The target is a type II toxin-antitoxin system toxin of the RelE/ParE family, from Pelagicoccus: MERAEERAGSRVVGLIFHRLVQQDLRVVLRYYEKEGGSALADRFFRELDTLVHEIENHPTRFHKVAGNLRRADLERFPYHLLFTEGTKGIRVLVLRHHRRNPNFGIQRK

The binder is a 68-residue minibinder, and its starting sequence, the first reference, reads: MNNLTDDELFEKLKKDINKLIKEAVKKFKDKEERIQFARDEMDKIFPNLSADMKYALKLYIRIKMPSQ

This is the structural model for those sequences.
């Protein structure tokens, strides 16, 4: 039936976005809407929404790329989220293209 | 150039969305059911939101929704 691991995953301290992540998202969604219409933008959003859900419930499934910084990749799109996990919860710092300069967004706090 | 207008609207709409979140918490214990309820109510109350605003508020609903 249900397991202790599932209940441990529900020990939620919260997930927040850095204030600039909404702008990151706006730029990417506008790009995909132009390239493939609302259907493509919706597909991107649904994958992002699912990924945020997974980060919130299973943050340690995503590998560290530096210090406390972890990376979570979308499956069908060349974008990833960078996030940290601390005592105050999960903070998503940036939504970034895989080929973007690796220093972009890592200094957001 | 006019990103300020979208940011101002987003901040105004957050107040209305926070009320929907509180309503969802009263009606459902499951976080995903709460999220779906609040997103559906947003679409009913604000049917003419731009796509950008809709996605931003849908994500806001997820991150602000309490877990159970």
């Amino acid at each position: 039936m249900e397991r202790a691991e599932e209940r441990a995953g529900s020990r939620v301290v919260g997930l927040i976005f850095h204030r600039l992540v909404q702008q990151d998202l706006r730029v990417v969604l506008r790009y995909y809407e132009k390239e493939g219409g609302s259907a493509l933008a919706d597909r991107f959003f649904r994958e992002l929404d699912t990924l945020v859900h997974e980060i919130e419930n299973h943050p340690t499934r995503f590998h560290k790329v530096a210090g406390n910084l972890r990376r979570a990749d979308l499956e069908r799109f060349p974008y990833h989220l960078l996030f940290t996990e601390g005592t105050k919860g999960i903070r998503v710092l940036v939504l970034r293209h895989h080929r973007r300069n690796p220093n972009f967004g890592i200094q957001r706090k | 150039m006019n990103n300020l207008t979208d940011d101002e609207l987003f901040e105004k709409l957050k107040k209305d969305i926070n009320k929907l979140i509180k309503e969802a918490v009263k009606k459902f214990k499951d976080k995903e059911e709460r999220i779906q309820f609040a997103r559906d109510e947003m679409d009913k109350i604000f049917p003419n939101l731009s796509a950008d605003m809709k996605y931003a508020l849908k994500l806001y609903i997820r991150i602000k929704m309490p877990s159970q």

The structures and the verdicts alike were computed: each judgment of help or harm rests on a predicted complex, not on a measurement.

The site lay mostly on the target's helices, with a strand edge beside them. Its middle was nonpolar, built from the target's Leu25, Leu29, Phe45 and Val52, with Leu15 and Phe17 on the strands. Charge surrounded this patch: Arg26 and Arg30 on one side, Asp42, Asp49 and Glu56 on the other, with His53 near the acids.

The binder met it with two helices. From helix 2, Lys31 formed a salt bridge with Glu56, Glu32 hydrogen-bonded to His53, and Arg39 paired with Asp49. From helix 3, Asp52 paired with Arg30, Tyr55 covered Leu29 and Phe45 while hydrogen-bonding to Asp42, and Lys58 lay along Phe45. Leu59 and Ile63 filled the nonpolar strand side, and Arg62 reached Asp49, Val52 and His53.

Each candidate below carried two swaps and was compared with the reference, the best design so far.

**Candidate 1: positions 22 and 55**

The swaps were lysine 22 to isoleucine, on helix 1, and tyrosine 55 to histidine, on helix 3. Together they were expected to hurt, so the reference stayed. Residue 22 had no steady contact with the target before or after. Tyr55 had rested against Leu29, Ala41, Asp42 and Phe45; His55 kept a hydrogen bond to Asp42 but lost Ala41 and the bond to Asp42's backbone. A likely reason is that histidine's smaller, more polar ring covered the patch less well.

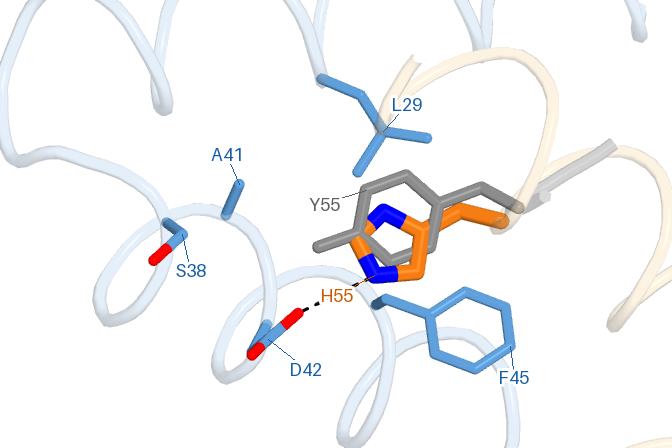
Tyrosine 55 to histidine, with the old side chain gray, the new one orange and target residues, including Leu29, Asp42 and Phe45, in blue. Only one of the repeated predictions is pictured each time, with dashes for its possible hydrogen bonds; the text follows the consensus of the predictions, so the two can differ.

**Candidate 2: positions 32 and 59**

Here glutamate 32 became aspartate on helix 2, and leucine 59 became lysine on helix 3. The pair was expected to hurt badly, and the reference was kept. Glu32 had held His53, while Leu59 had sat against Phe17 and Phe45. The modelled complex was too uncertain for new contacts to be read. Placing lysine's charge against two phenylalanines probably contributed, though the shorter acid at 32 cannot be excluded.

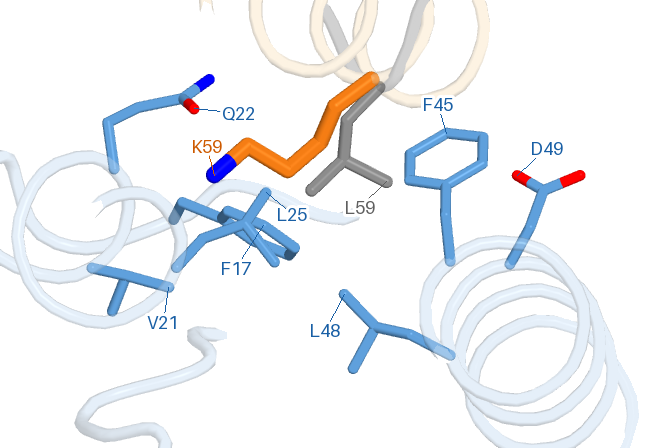
Leucine 59 to lysine, laid onto the earlier design's pose, near the target's Phe17, Leu25 and Phe45.

**Candidate 3: positions 32 and 59**

The next swaps were glutamate 32 to tyrosine and leucine 59 to glutamine. This candidate, too, was expected to hurt, leaving the reference unchanged. Tyr32 still touched His53 and gained a hydrogen bond to Glu56. Gln59, however, left Phe17 and Phe45 for Leu25, and Asp52 no longer lay against Arg26. Glutamine's polar side chain was perhaps a poor substitute for leucine on a nonpolar surface.

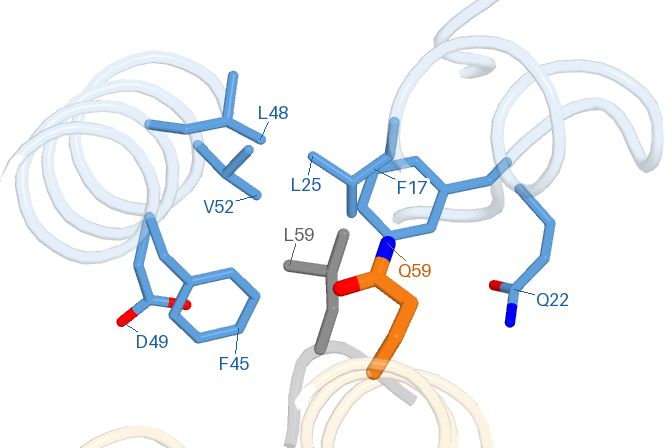
Leucine 59 to glutamine, near the target's Phe17, Leu25 and Phe45.

**Candidate 4: positions 7 and 59**

Aspartate 7 to lysine, on helix 1, was combined with leucine 59 to tyrosine. The result was expected to hurt, and the reference held. Position 7 had no steady contact in either version. Tyr59 kept Phe17 and added Gln22 and Leu25, but lost Phe45, and the whole binder shifted on the target. Tyrosine is bulkier than leucine, so it may have needed room that the original pose did not offer.

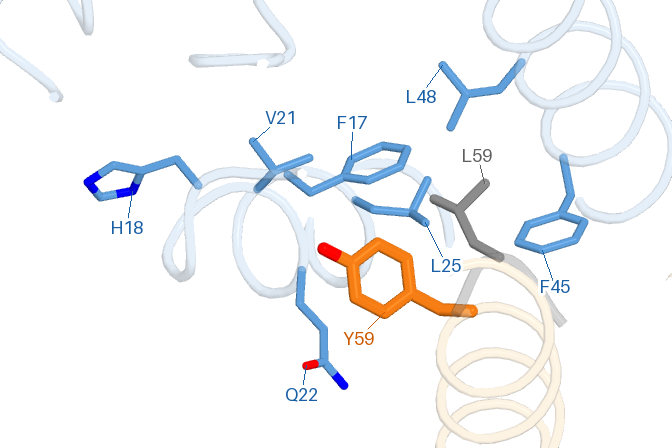
Leucine 59 to tyrosine, near the target's Phe17, Gln22 and Leu25.

**Candidate 5: positions 39 and 58**

This pair exchanged two basic residues for neutral ones: arginine 39 to glutamine on helix 2, and lysine 58 to asparagine on helix 3. It was expected to hurt badly; the reference did not change. Arg39 had paired with Asp49, and Lys58 had lain along Phe45. No dependable complex was predicted for the new pair, so their contacts are unknown. Glutamine cannot form a salt bridge with Asp49, which is one plausible cause.

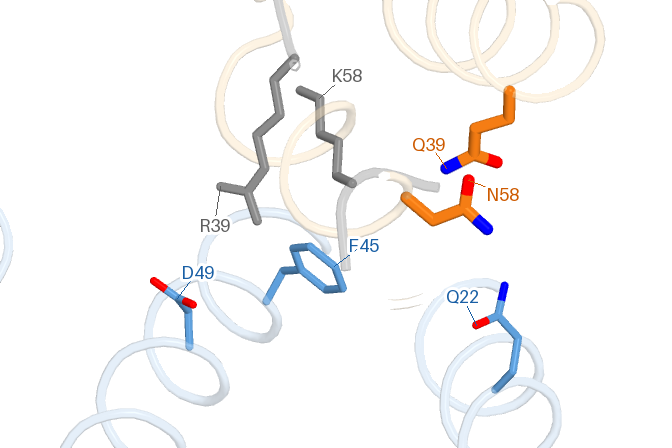
Arginine 39 to glutamine and lysine 58 to asparagine, near the target's Phe45 and Asp49.

**Candidate 6: positions 31 and 39**

Lysine 31 to arginine and arginine 39 to tyrosine, both on helix 2, came next. A large loss was expected, and the reference remained in place. Arg31 preserved the salt bridge with Glu56. Tyr39 still touched Asp49 and hydrogen-bonded to it, but the salt bridge was gone. The inference is that a neutral hydroxyl made a weaker partner for this acid than arginine's full charge, though the swap at 31 was not tested alone.

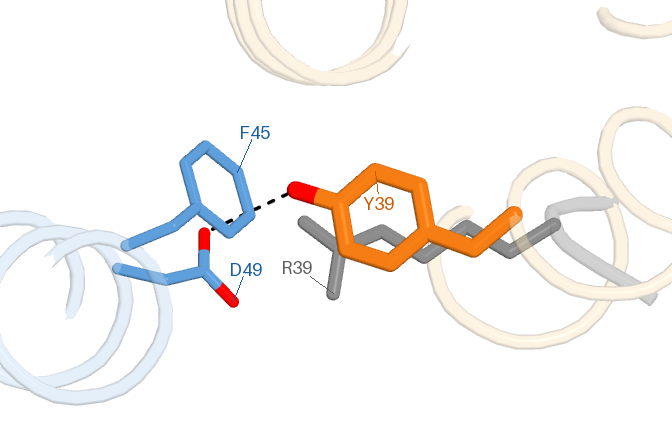
Arginine 39 to tyrosine, near the target's Phe45 and Asp49.

**Candidate 7: positions 2 and 62**

The swaps were asparagine 2 to lysine, in the loop at the start of the chain, and arginine 62 to lysine, on helix 3. They were expected to hurt badly, so the reference was retained. Residue 2 made no steady contact either way. Lys62 kept Asp49 and Val52 but lost His53, which Arg62 had both touched and hydrogen-bonded. Charge alone apparently did not suffice; arginine's larger polar head could serve both target residues.

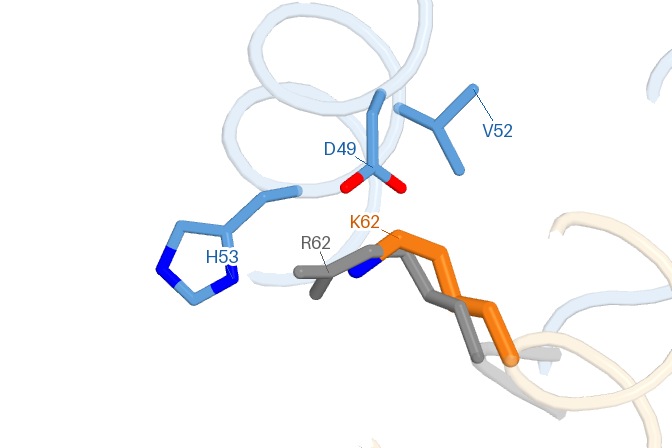
Arginine 62 to lysine, near the target's Asp49, Val52 and His53.

**Candidate 8: positions 51 and 56**

Two alanines on helix 3 became serines: alanine 51 to serine and alanine 56 to serine. The pair was expected to help, and this design became the new reference. Ala51 had only come near Glu33, whereas Ser51 hydrogen-bonded to it. Ala56 had been at the edge of Gln22; Ser56 lay against Arg26. Elsewhere, Phe10 now met Gln22, Arg39 reached Phe45 and Leu59 touched Leu25, although Tyr55 lost its bond to Asp42's backbone. Small hydroxyls probably suited this polar edge, but the two were not separated.

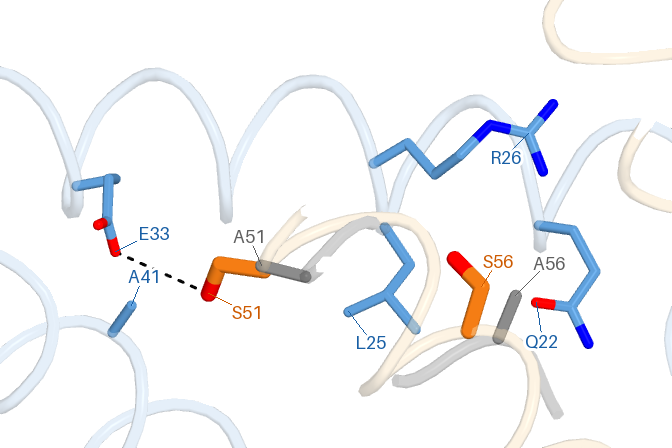
Alanine 51 to serine and alanine 56 to serine, near the target's Gln22, Arg26 and Glu33.

**Candidate 9: positions 32 and 52**

On the new reference, glutamate 32 became asparagine and aspartate 52 became glutamate. This was expected to hurt, and the serine design stayed as reference. Asn32 lost the hydrogen bond to His53 and was left at its margin. Glu52 kept the salt bridge with Arg30 and its contact with Arg26, but no longer lay against Arg30. Loss of the negative charge facing His53 is a reasonable suspect, with the longer acid at 52 a possible second.

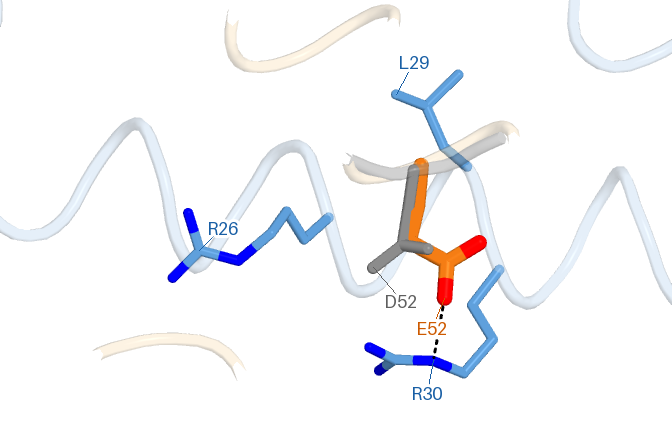
Aspartate 52 to glutamate, near the target's Arg26, Leu29 and Arg30.

**Candidate 10: positions 10 and 52**

Phenylalanine 10 to tyrosine, on helix 1, joined aspartate 52 to proline, on helix 3. The combination was expected to help, and it became the reference. Tyr10 rested against Gln22 just as Phe10 had. Pro52 gave up the salt bridge with Arg30 but touched Leu29 as well as both arginines. Proline's nonpolar ring may have suited Leu29 enough to repay the lost charge, but the gain belongs to the pair, since neither swap was tried alone.

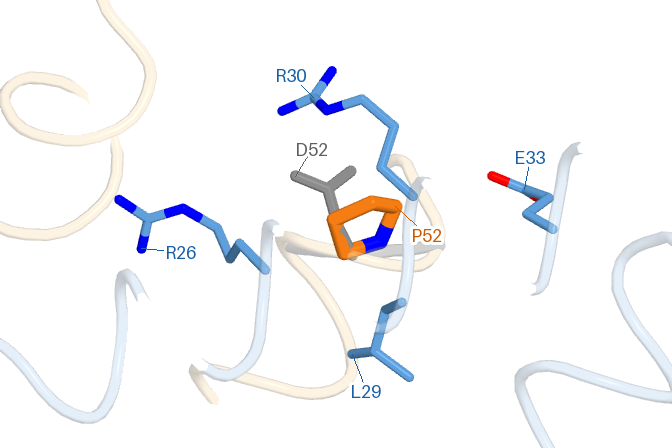
Aspartate 52 to proline, near the target's Arg26, Leu29 and Arg30.

**Candidate 11: positions 37 and 42**

Two helix 2 residues changed: phenylalanine 37 to tyrosine and methionine 42 to leucine. They were expected to make little difference, and the reference stayed. None of the four side chains had a steady contact with the target. The result fits that distance: these were modest changes in size or polarity, away from the interface.

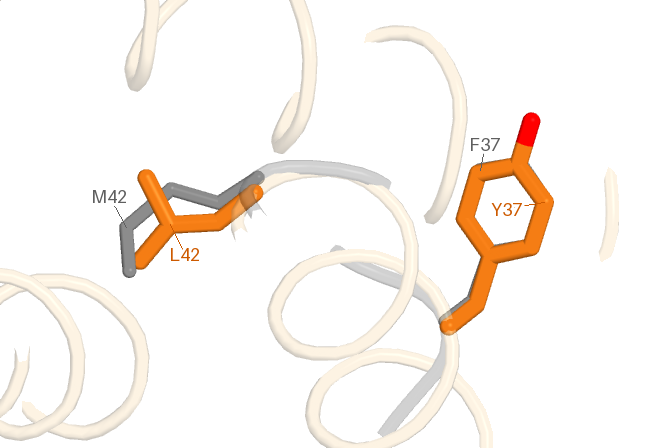
Phenylalanine 37 to tyrosine and methionine 42 to leucine, with no target residue close enough to be drawn.

**Candidate 12: positions 59 and 63**

Leucine 59 to asparagine and isoleucine 63 to valine both altered the nonpolar side of helix 3. They were expected to hurt, so the reference was unchanged. In the reference, Leu59 lay against Phe17 and Leu25, and Asn59 touched the same two. Val63 kept Phe17 and added Leu15 and Ile16. The contact list therefore does not show a loss; the likeliest inference is that polar asparagine matched these nonpolar neighbors poorly.

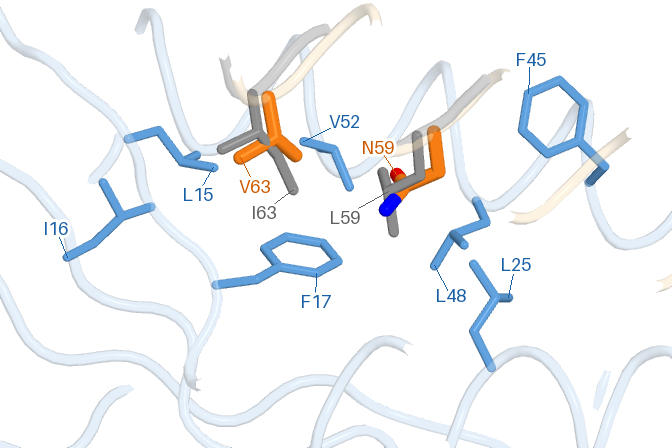
Leucine 59 to asparagine and isoleucine 63 to valine, near the target's Leu15, Phe17 and Leu25.

**Candidate 13: positions 3 and 53**

The swaps were asparagine 3 to glycine, in the first loop, and methionine 53 to alanine, on helix 3. Little change was expected, and the reference was kept. Residue 3 met nothing on the target, and Met53 had only grazed Arg26, a contact alanine dropped. Asp7 lost Gln23, while Ser56's backbone gained a hydrogen bond to Gln22 and Leu59 touched Gln22. Neither swapped side chain had much contact to lose.

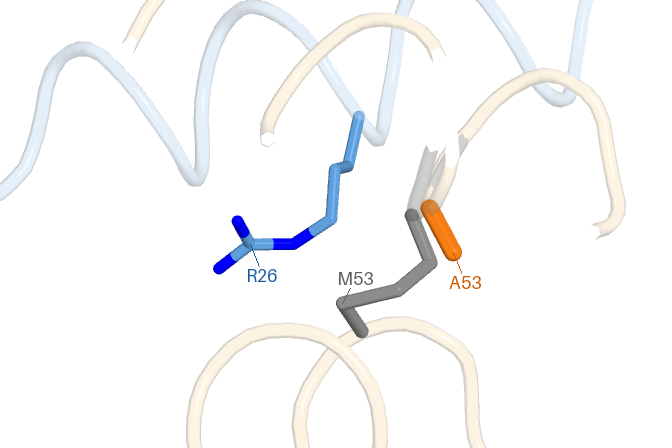
Methionine 53 to alanine, near the target's Arg26.

**Candidate 14: positions 31 and 55**

Lysine 31 to arginine returned, now with tyrosine 55 to asparagine. The pair was expected to hurt badly, and the reference stood. Arg31 again held Glu56. Asn55 kept the hydrogen bond to Asp42 and some contact with Phe45, but lost Leu29; Arg39 also left Phe45, and Ser51 lost Glu33. Asparagine has no aromatic ring to cover the nonpolar patch, which probably mattered more than the bond it saved.

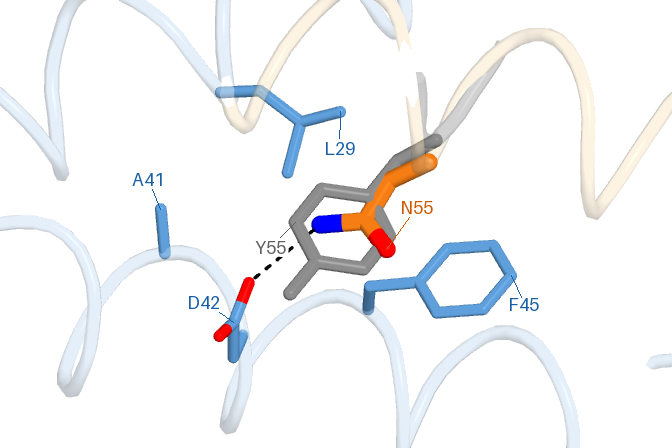
Tyrosine 55 to asparagine, near the target's Leu29, Asp42 and Phe45.

**Candidate 15: positions 39 and 56**

Arginine 39 became alanine and serine 56 became glutamine. A large loss was expected; the reference did not move. Gln56 gained hydrogen bonds to Gln22, including its backbone, and to Arg26, and it touched Leu25. Ala39, by contrast, had no steady contact, so the salt bridge with Asp49 and the cover over Phe45 both disappeared. Pro52 also left Arg26. The missing charge at 39 may have outweighed the new polar bonds.

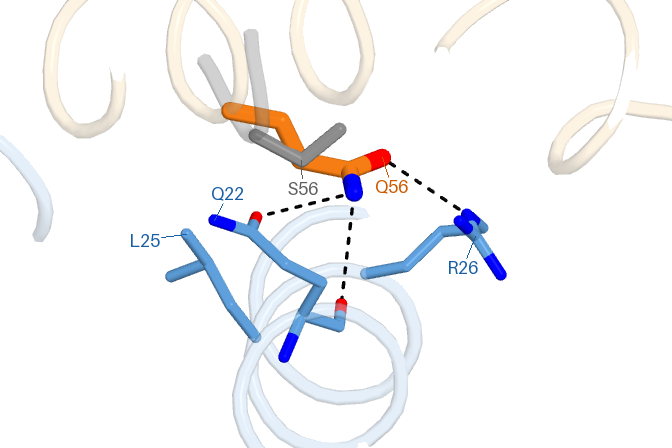
Serine 56 to glutamine, near the target's Gln22, Leu25 and Arg26.

**Candidate 16: positions 10 and 32**

Tyrosine 10 to aspartate was paired with glutamate 32 to aspartate. The outcome was expected to hurt, and the reference remained. Asp10 formed a salt bridge with Arg26 but left Gln22. Asp32 kept its hydrogen bond to His53 without resting against it, and Arg62 lost its own bond to His53. The shorter acid perhaps filled less space beside the histidine; the share owed to position 10 is unclear.

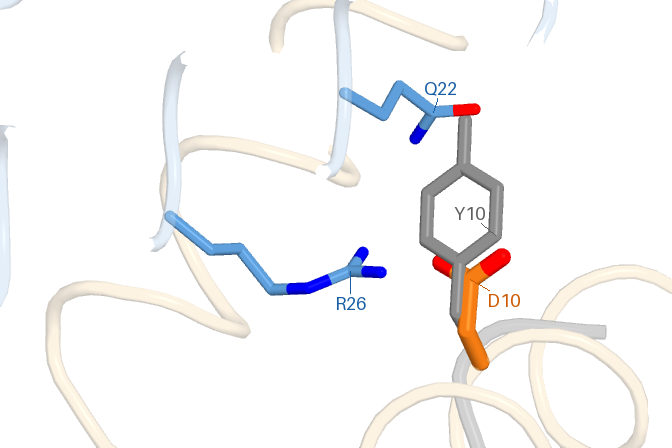
Tyrosine 10 to aspartate, near the target's Gln22 and Arg26.

**Candidate 17: positions 58 and 59**

Neighbors on helix 3 changed together: lysine 58 to alanine and leucine 59 to tyrosine. They were expected to hurt badly, and the reference was retained. Lys58 had lain along Phe45, and Leu59 against Phe17 and Leu25. The prediction gave no trustworthy placement, so nothing can be said of the new contacts. Alanine is too short to replace lysine's reach, and tyrosine is bulkier than leucine; either could have contributed.

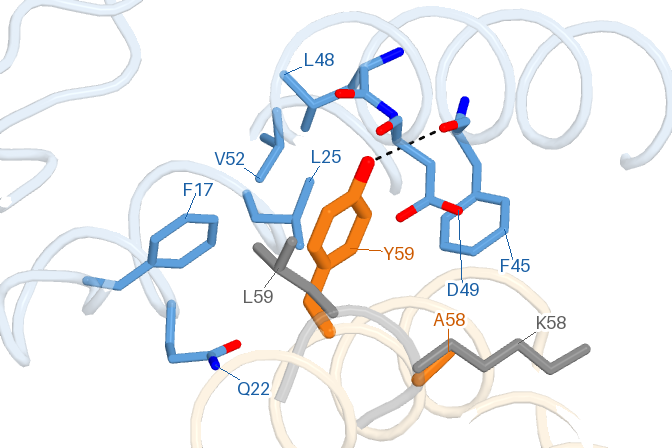
Lysine 58 to alanine and leucine 59 to tyrosine, near the target's Phe17, Leu25 and Phe45.

**Candidate 18: positions 10 and 62**

Tyrosine 10 to glutamine came with arginine 62 to threonine. The pair was expected to hurt badly, leaving the reference as it was. Gln10 kept Gln22 and added a hydrogen bond to Arg26. Thr62 merely skirted Asp49, losing the salt bridge, Val52 and the bond to His53; Glu32 lost its bond to His53 too. Threonine is short and uncharged, so it probably could not do arginine's work.

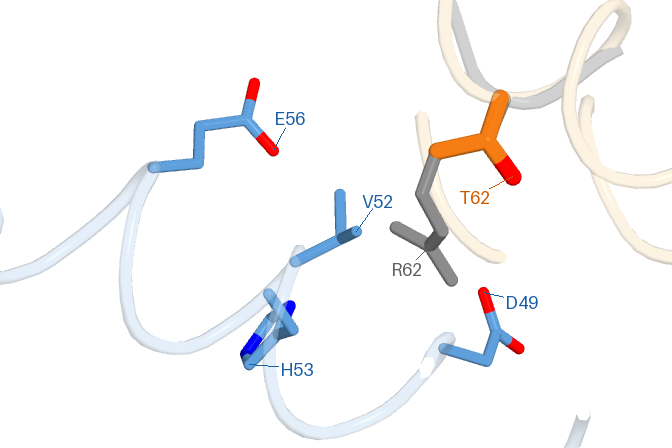
Arginine 62 to threonine, near the target's Asp49, Val52 and His53.

**Candidate 19: positions 10 and 63**

Tyrosine 10 to phenylalanine restored the starting residue, alongside isoleucine 63 to threonine. This was expected to hurt, and the reference held. Phe10 still rested against Gln22, and Thr63 touched Leu15 as well as Phe17, so the direct contacts do not explain the loss. Threonine's polar hydroxyl on a nonpolar patch is a possible cause, as is the hydroxyl removed at position 10.

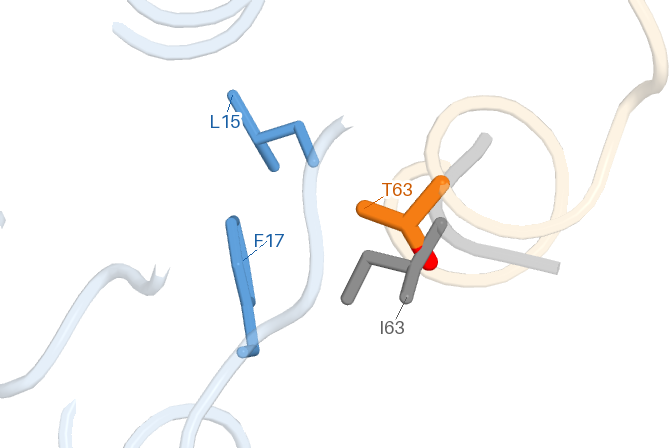
Isoleucine 63 to threonine, near the target's Leu15 and Phe17.

**The final design**

The best design was the reference set by candidate 10, carrying tyrosine 10, serine 51, proline 52 and serine 56. It was expected to improve greatly on the start. Its sequence reads: MNNLTDDELYEKLKKDINKLIKEAVKKFKDKEERIQFARDEMDKIFPNLSSPMKYSLKLYIRIKMPSQ

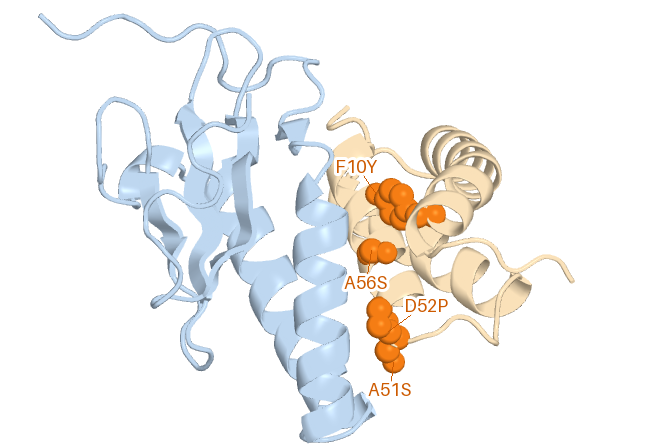
The whole final complex, with the target pale blue, the binder pale orange, and the side chains that differ from the start shown as orange spheres.

**What this target wants from a binder**

The predictions favor a nonpolar core framed by matched charges. Binder position 59 should be leucine, against the target's Phe17 and Leu25: lysine, glutamine, asparagine and tyrosine all came with losses, though always beside another swap. Isoleucine suits position 63, with less certainty. Position 55 favors tyrosine, whose ring covers Leu29 and Phe45 while its hydroxyl side meets Asp42; histidine and asparagine kept that bond and still fared worse.

Facing the target's acids, arginine is favored at 39 and 62. Neutral residues at 39 went with large losses, and at 62 even lysine did. Lysine at 58 appears useful beside Phe45. At 31, lysine is the safe choice, since arginine kept the salt bridge but appeared only in losing pairs. Glutamate is favored at 32, near His53.

By the target's arginines, the predictions favor small serines at 51 and 56 and proline at 52, with tyrosine at 10, though these gains came in pairs. What to avoid is polar or charged side chains on the nonpolar core, and the loss of positive charge opposite Asp49. An added hydrogen bond did not reliably make up for either.